Mutating a nanobody against a lipoyl-binding domain

The starting design is a nanobody that sits against a lipoyl-binding domain-containing protein from Pseudomonadota, using its framework as well as its CDR loops.

Target: MIYKLLVPGPIDDVEQVRVLEWHGEEGHAFAQGELVVELETHKALVEVRAGQAGILRSVISREGDWVDIGSPLGLLSDKADEPVPESLEELAEMALSFEVS

Starting nanobody: QVQLVESGGGLVQAGGSLRLSCAASGFTYPIRKLWWYRQAPGKEREWVAAIFLDEGLIWYADSVKGRFTISRDNAKNTVYLQMNSLKPEDTAVYYCNVEVKTPSGKKEDYWGQGTQVTVSA

Structure prediction before any mutation:
């Protein structure tokens, strides 16, 4: 299955975040609970962890990009060689947890 | 010599339309991903549309979804951004950015010089 990882929210008084660091390259297998990407606001760090296992297939929002809450960060999949569907409406959301510090 | 040239910007009234072009030349490696970014005065640069050429996937920022459409003409090595129902908030310099992957696996990205879009109330 192919999943889209979205910028988590809501975060109080935050409309956009900057992608600070991806903790894996395309092809990296993330375990449940593993840190996937760090985001920053103008005043806080946001750590995004995998809520399910997944393989990073493609980075959509790159390090340094400012993106809205709910914007796509990347694509993940259950298997490394899964075909990506032709329609984005068929993509499930990646389960995640996040902490604002 | 690698070049990205944006064109099609201009002054338009709210509710109007523009079509931007990003013409790519001189690339020795396949372009894998292309983003349209914009930067308004006093704001950070943000992507608004992306096309992943190998997969044929297209992404839009929520602020432009339903109004902007990205498309390509492979014969002309050109990507377009059709912008409809323009709002004053869409006023910005618009840039295309492409990512290539070298044979050594290094990712490189290239920016165009930008084209100004101004939407008057």
């Amino acid at each position: 299955m192919i999943y889209k990882l979205l910028v988590p929210g809501p975060i109080d008084d935050v409309e956009q975040v900057r992608v600070l660091e991806w903790h894996g390259e395309e092809g990296h297998a993330f375990a449940q609970g593993e840190l996937v990407v760090e985001l920053e606001t103008h005043k806080a760090l946001v750590e995004v962890r995998a809520g399910q296992a997944g393989i990073l297939r493609s980075v959509i929002s790159r390090e340094g990009d400012w993106v809205d809450i709910g914007s796509p960060l990347g694509l993940l999949s259950d298997k490394a060689d899964e075909p990506v569907p032709e329609s984005l409406e068929e993509l499930a959301e990646m389960a995640l947890s996040f902490e604002v510090s | 010599q690698v070049q990205l040239v944006e064109s099609g910007g201009g002054l338009v009234q709210a509710g109007g339309s523009l079509r931007l072009s990003c013409a790519a030349s001189g690339f020795t490696y396949p372009i894998r991903k292309l983003w349209w970014y914009r930067q308004a005065p006093g704001k950070e640069r943000e992507w608004v549309a992306a096309i992943f050429l190998d997969e044929g996937l297209i992404w839009y920022a929520d602020s432009v979804k339903g109004r902007f459409t990205i498309s390509r003409d492979n014969a002309k090595n050109t990507v377009y951004l059709q912008m409809n129902s323009l709002k004053p908030e869409d006023t910005a310099v618009y840039y295309c950015n492409v990512e290539v992957k070298t044979p050594s696996g290094k990712k490189e990205d290239y920016w165009g010089q930008g084209t100004q879009v101004t939407v008057s109330a």

Numbering is sequential along each chain. The binder's W47, F52 and W59 gather around target I60, while its L57 rests on target V84 and L88. Binder K33 and K107 form salt bridges with target E26, and binder Y37 and N97 hydrogen-bond to target R62. All structures and binding effects here are computed estimates that experiments would have to confirm. Each mutant is built on the running best and compared with it.

If we introduce E55L+G56N, we see tighter predicted binding. Neither old CDR2 residue has a steady contact, whereas L55 grazes target S58, L75 and V84, and N56 grazes target E86. Leucine probably suits this partly hydrophobic patch better than glutamate, though either mutation could be responsible. This becomes the running best.

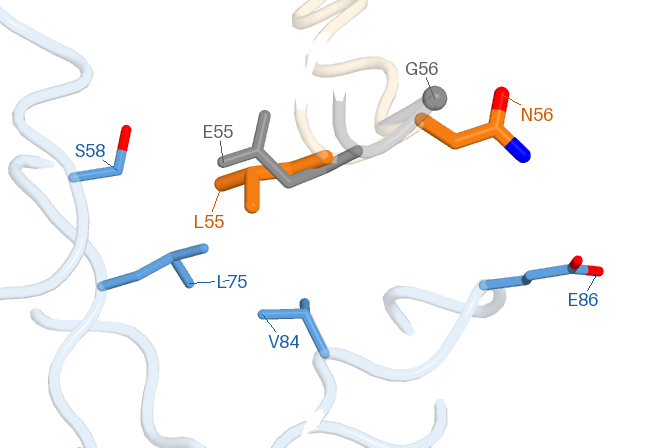
E55L+G56N near target S58, L75, V84 and E86, with old side chains gray, new ones orange and target residues blue. Each close-up shows one of several predicted models, with close polar atoms joined by dashes; the discussion ignores those that don't recur across predictions.

For the L57I mutant, predicted affinity improves. Leucine lies against target V84, E86 and L88, but isoleucine keeps only L88, so the contacts do not explain the gain. The mutation is carried forward.

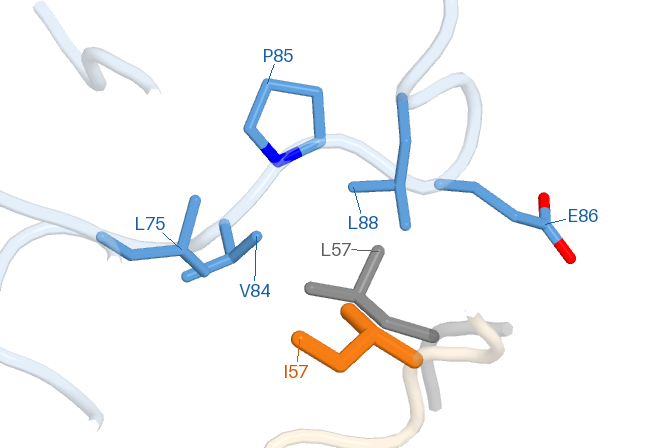
L57I beside target V84, E86 and L88.

With F52Y+W59Y in place, the binder is expected to bind far worse. F52 had covered target S58, V59 and I60, and W59 had covered target I60, P72, L75 and L88. No reliable pose emerges, so we cannot trace the loss to either tyrosine.

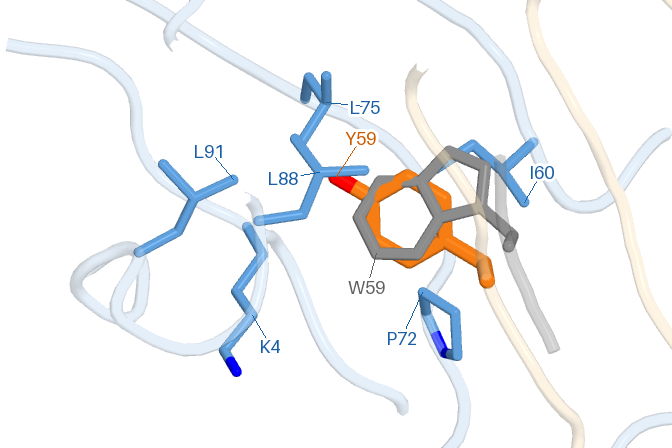
W59Y with target I60, P72, L75 and L88.

Introducing L55Q+I58D gives much looser predicted binding. L55 had rested on target V84 and I58 had brushed target L88, but neither polar replacement holds a contact. Binder R32 also loses a salt bridge to target E26, and K33 its hydrogen bonds. Removing hydrophobic side chains may unsettle the loop and its neighbors.

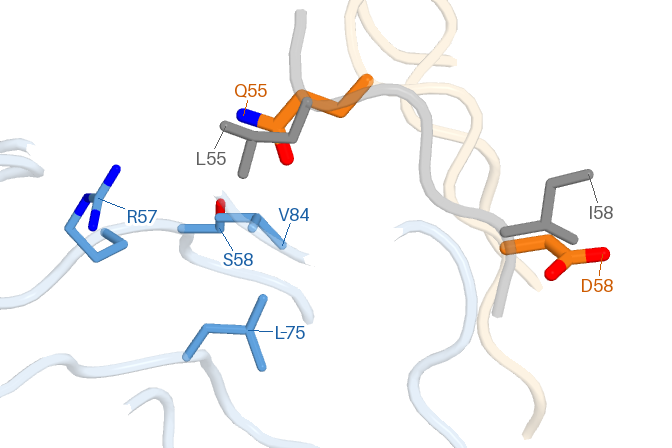
L55Q+I58D near target R57, S58, L75 and V84.

For R32P+F52L+W59Y, computed affinity declines sharply. Proline gives up the bridge to target E26, L52 only skims target S58 and I60, and Y59 falls short of target L75. New salt bridges from binder E99 and D109 to target R62 apparently cannot compensate.

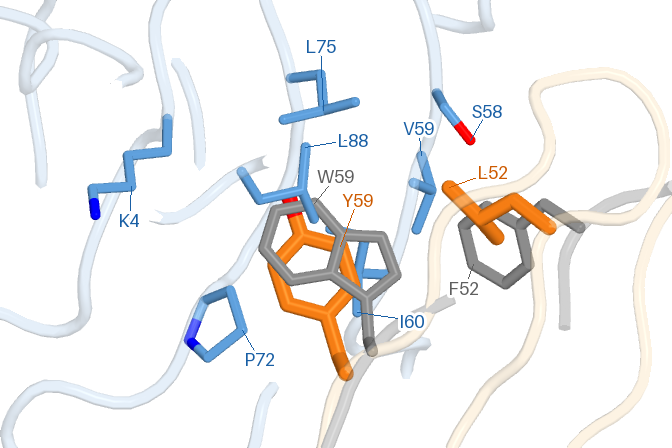
F52L and W59Y with target S58, I60, P72, L75 and L88.

With V100I, the binder is expected to bind about the same. Neither side chain at this CDR3 position makes steady contact with the target, and the running best stays as it is.

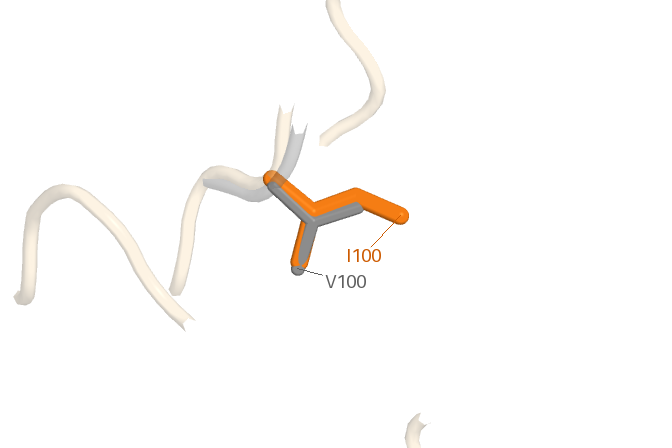
V100I, with no target residue close enough to draw.

If we introduce R32K+K33L+D109S, predicted binding is far looser, with no dependable pose. R32 and K33 had both paired with target E26, and K33 had hydrogen-bonded to target S58 and the V59 backbone; D109 had only grazed target R62. Leucine cannot reproduce lysine's bonds, making K33L a plausible but unproven cause.

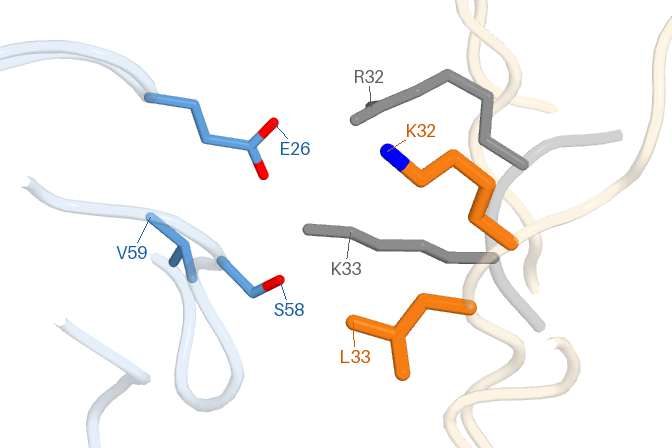
R32K and K33L near target E26, S58 and V59.

For F52W, predicted affinity falls steeply, and the complex cannot be modelled with confidence. This mutation stands alone, so the loss belongs to position 52. The space against target S58, V59 and I60 probably cannot take a ring larger than phenylalanine's.

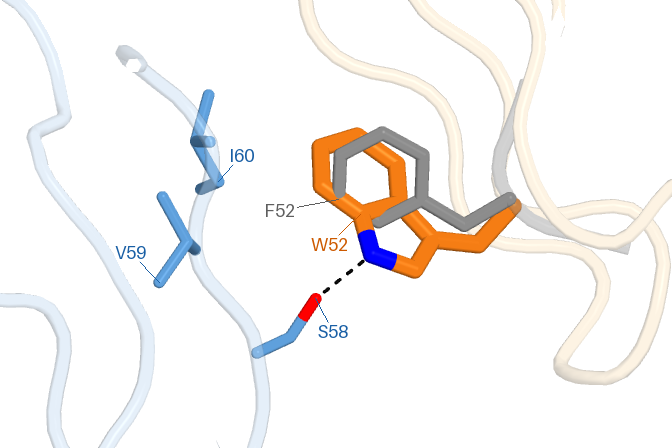
F52W against target S58, V59 and I60.

With R32Q+W59Y+N97R, the binder is expected to bind much worse. Q32 loses target E26, and Y59 loses target P72 and L75. R97 gains a salt bridge to target D65 but puts a positive charge beside target R62, where asparagine had made a hydrogen bond. Lost packing and repulsion may both contribute.

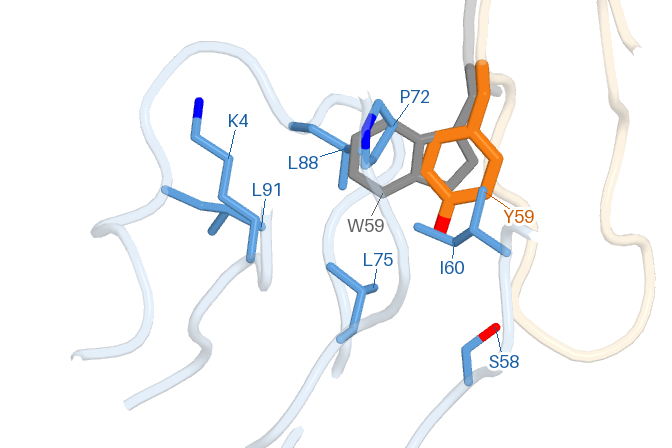
W59Y with target I60, P72, L75 and L88.

Introducing F52N+I57L+V100I gives tighter predicted binding. N52 trades phenylalanine's packing for a hydrogen bond to target S58, the restored L57 spreads across target V84, E86, S87 and L88, and I100 stays clear of the target. Binder W35 now packs against target I60 instead of bonding to its backbone. Since isoleucine was favored at 57 earlier and V100I alone was neutral, F52N is a tempting explanation, but it is never tested alone. This becomes the running best.

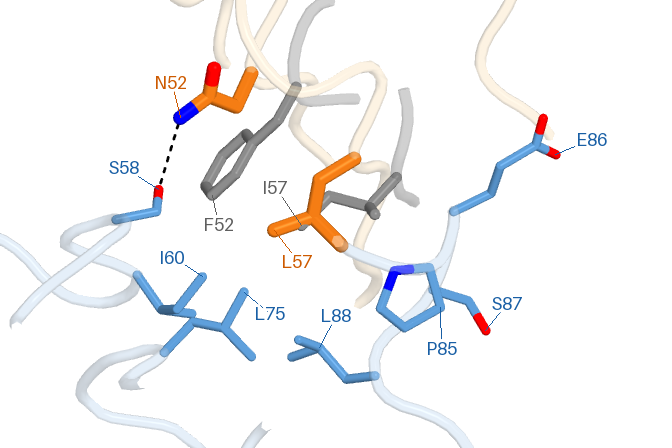
F52N and I57L with target S58, I60, E86, S87 and L88.

For N52Y+L55M+K101R, computed affinity drops heavily, and no trustworthy pose is found. N52 had bonded to target S58, L55 had rested on target R57 and V84, and K101 had no steady partner. Crowding at 52 would fit the tryptophan result, though the other mutations may matter too.

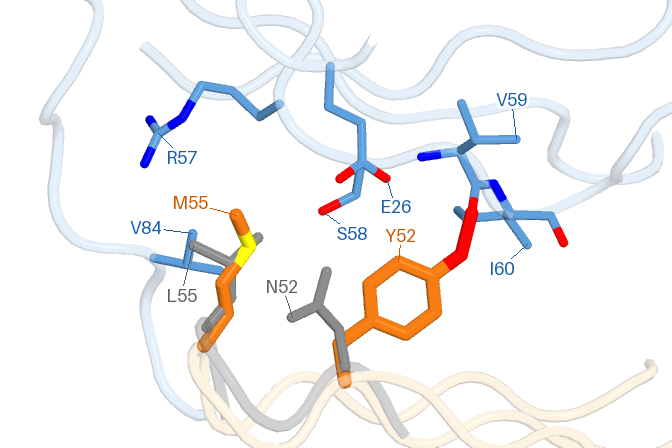
N52Y and L55M near target R57, S58, I60 and V84.

With L55E+N56G+I58L, the binder is expected to bind far worse. E55 leaves target R57 and only brushes V84, while G56 loses asparagine's hydrogen bond to target E86. The backbone bond from position 58 to E86 also disappears. Together these changes suggest that CDR2's hold on this target loop matters.

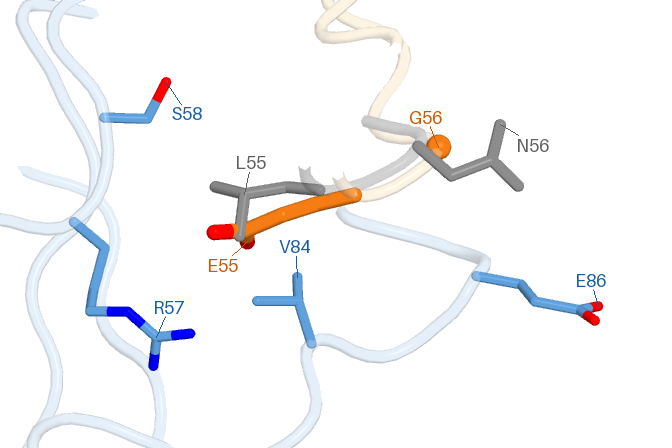
L55E and N56G near target R57, V84 and E86.

If we introduce L57F+I58Q, we see looser predicted binding. F57 keeps leucine's partners and adds target I60 and L75, and Q58 preserves the backbone bond to target E86. Binder Y37 stops packing against target R62, but the contacts offer no clear explanation. Touching more of the target need not mean fitting it better.

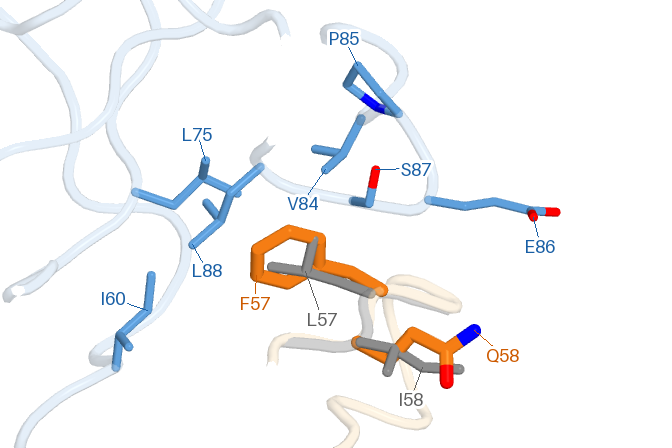
L57F+I58Q with target I60, L75, V84, E86 and L88.

For K101N+D109N, predicted affinity holds steady. Position 101 still has no partner, and N109 hydrogen-bonds to target R62, which aspartate had only grazed. The new bond brings no evident benefit, and neither mutation is kept.

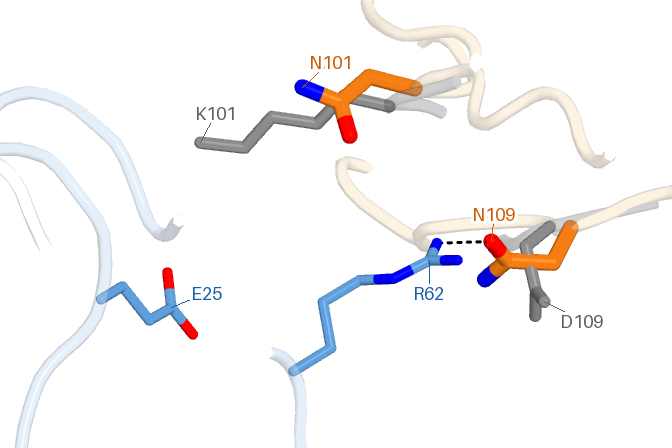
K101N+D109N with target E25 and R62.

With K33S, the binder is expected to bind worse. Lysine had reached both target E26 and the backbone carbonyl of target V59, and the short, neutral serine reaches neither. Binder W47 also slips off target I60. This single mutation supports the inference that lysine's length and charge help seat the nanobody.

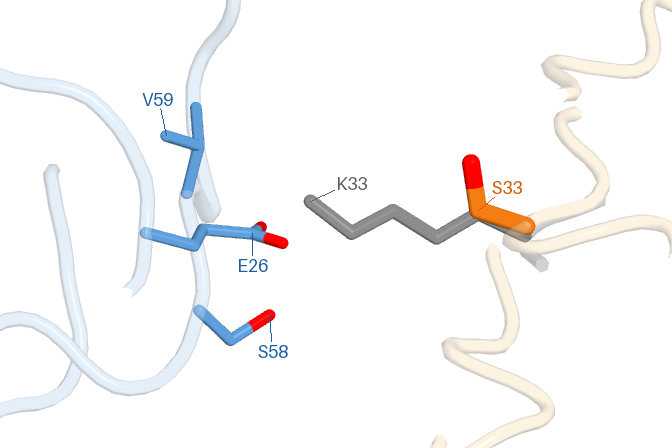
K33S near target E26, S58 and V59.

Introducing I58L+E99K gives far looser predicted binding, without a credible pose. I58 had made the backbone bond to target E86, and E99 had bridged to target R62 while lying near the like-charged target E26. Lysine could repel R62, but I58L also appeared in an earlier steep loss, so the cause stays open.

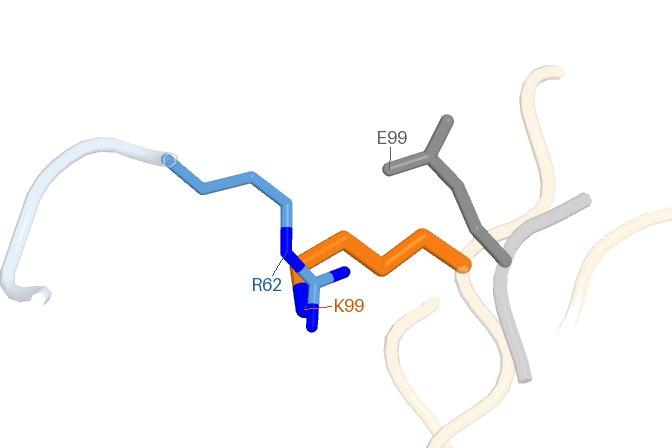
E99K beside target R62, with the mutant laid onto the earlier design's pose.

For L57M+N97A+E99P, computed affinity declines. M57 keeps most of leucine's packing but misses target S87. A97 and P99 only skim target R62, giving up a hydrogen bond and a salt bridge, which plausibly accounts for part of the loss.

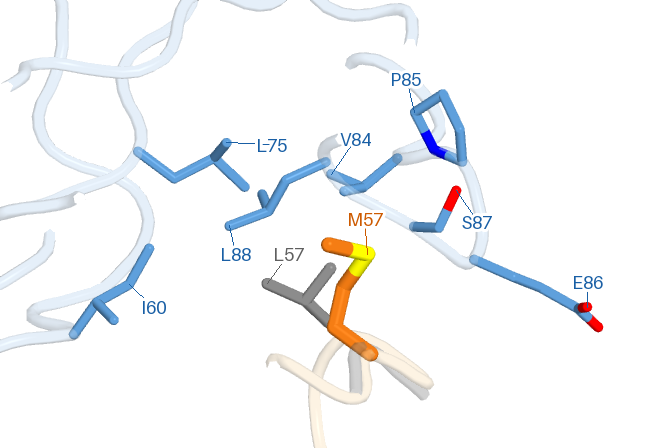
L57M with target V84, E86, S87 and L88.

The best design overall is therefore the start with F52N+E55L+G56N+V100I, position 57 having returned to leucine. It is predicted to bind far better than the start, and its interface is modelled with confidence.

Final nanobody: QVQLVESGGGLVQAGGSLRLSCAASGFTYPIRKLWWYRQAPGKEREWVAAINLDLNLIWYADSVKGRFTISRDNAKNTVYLQMNSLKPEDTAVYYCNVEIKTPSGKKEDYWGQGTQVTVSA

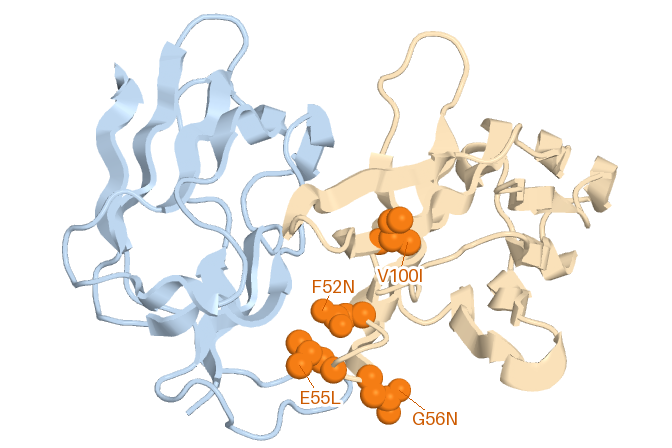
The final complex, target pale blue and binder pale orange, with side chains that differ from the start as orange spheres.

Against this target, the predictions favor a binder that combines packing around target I60 and L88 with polar anchors. Binder W35, W47 and W59 supply that packing, joined by leucine or isoleucine at 57. Binder L55 covers target R57 and V84, while N56 and the I58 backbone hold target E86, and N52 bonds to target S58. The long, positive K33 suits target E26 and the V59 backbone, and binder Y37, N97 and E99 give target R62 polar or acidic partners.

The predictions most directly disfavor tryptophan at 52 and serine at 33. Tyrosine at 52 or 59, polar residues at 55, replacements for I58 and positive charges facing target R62 also fare poorly, although each appears only alongside other mutations.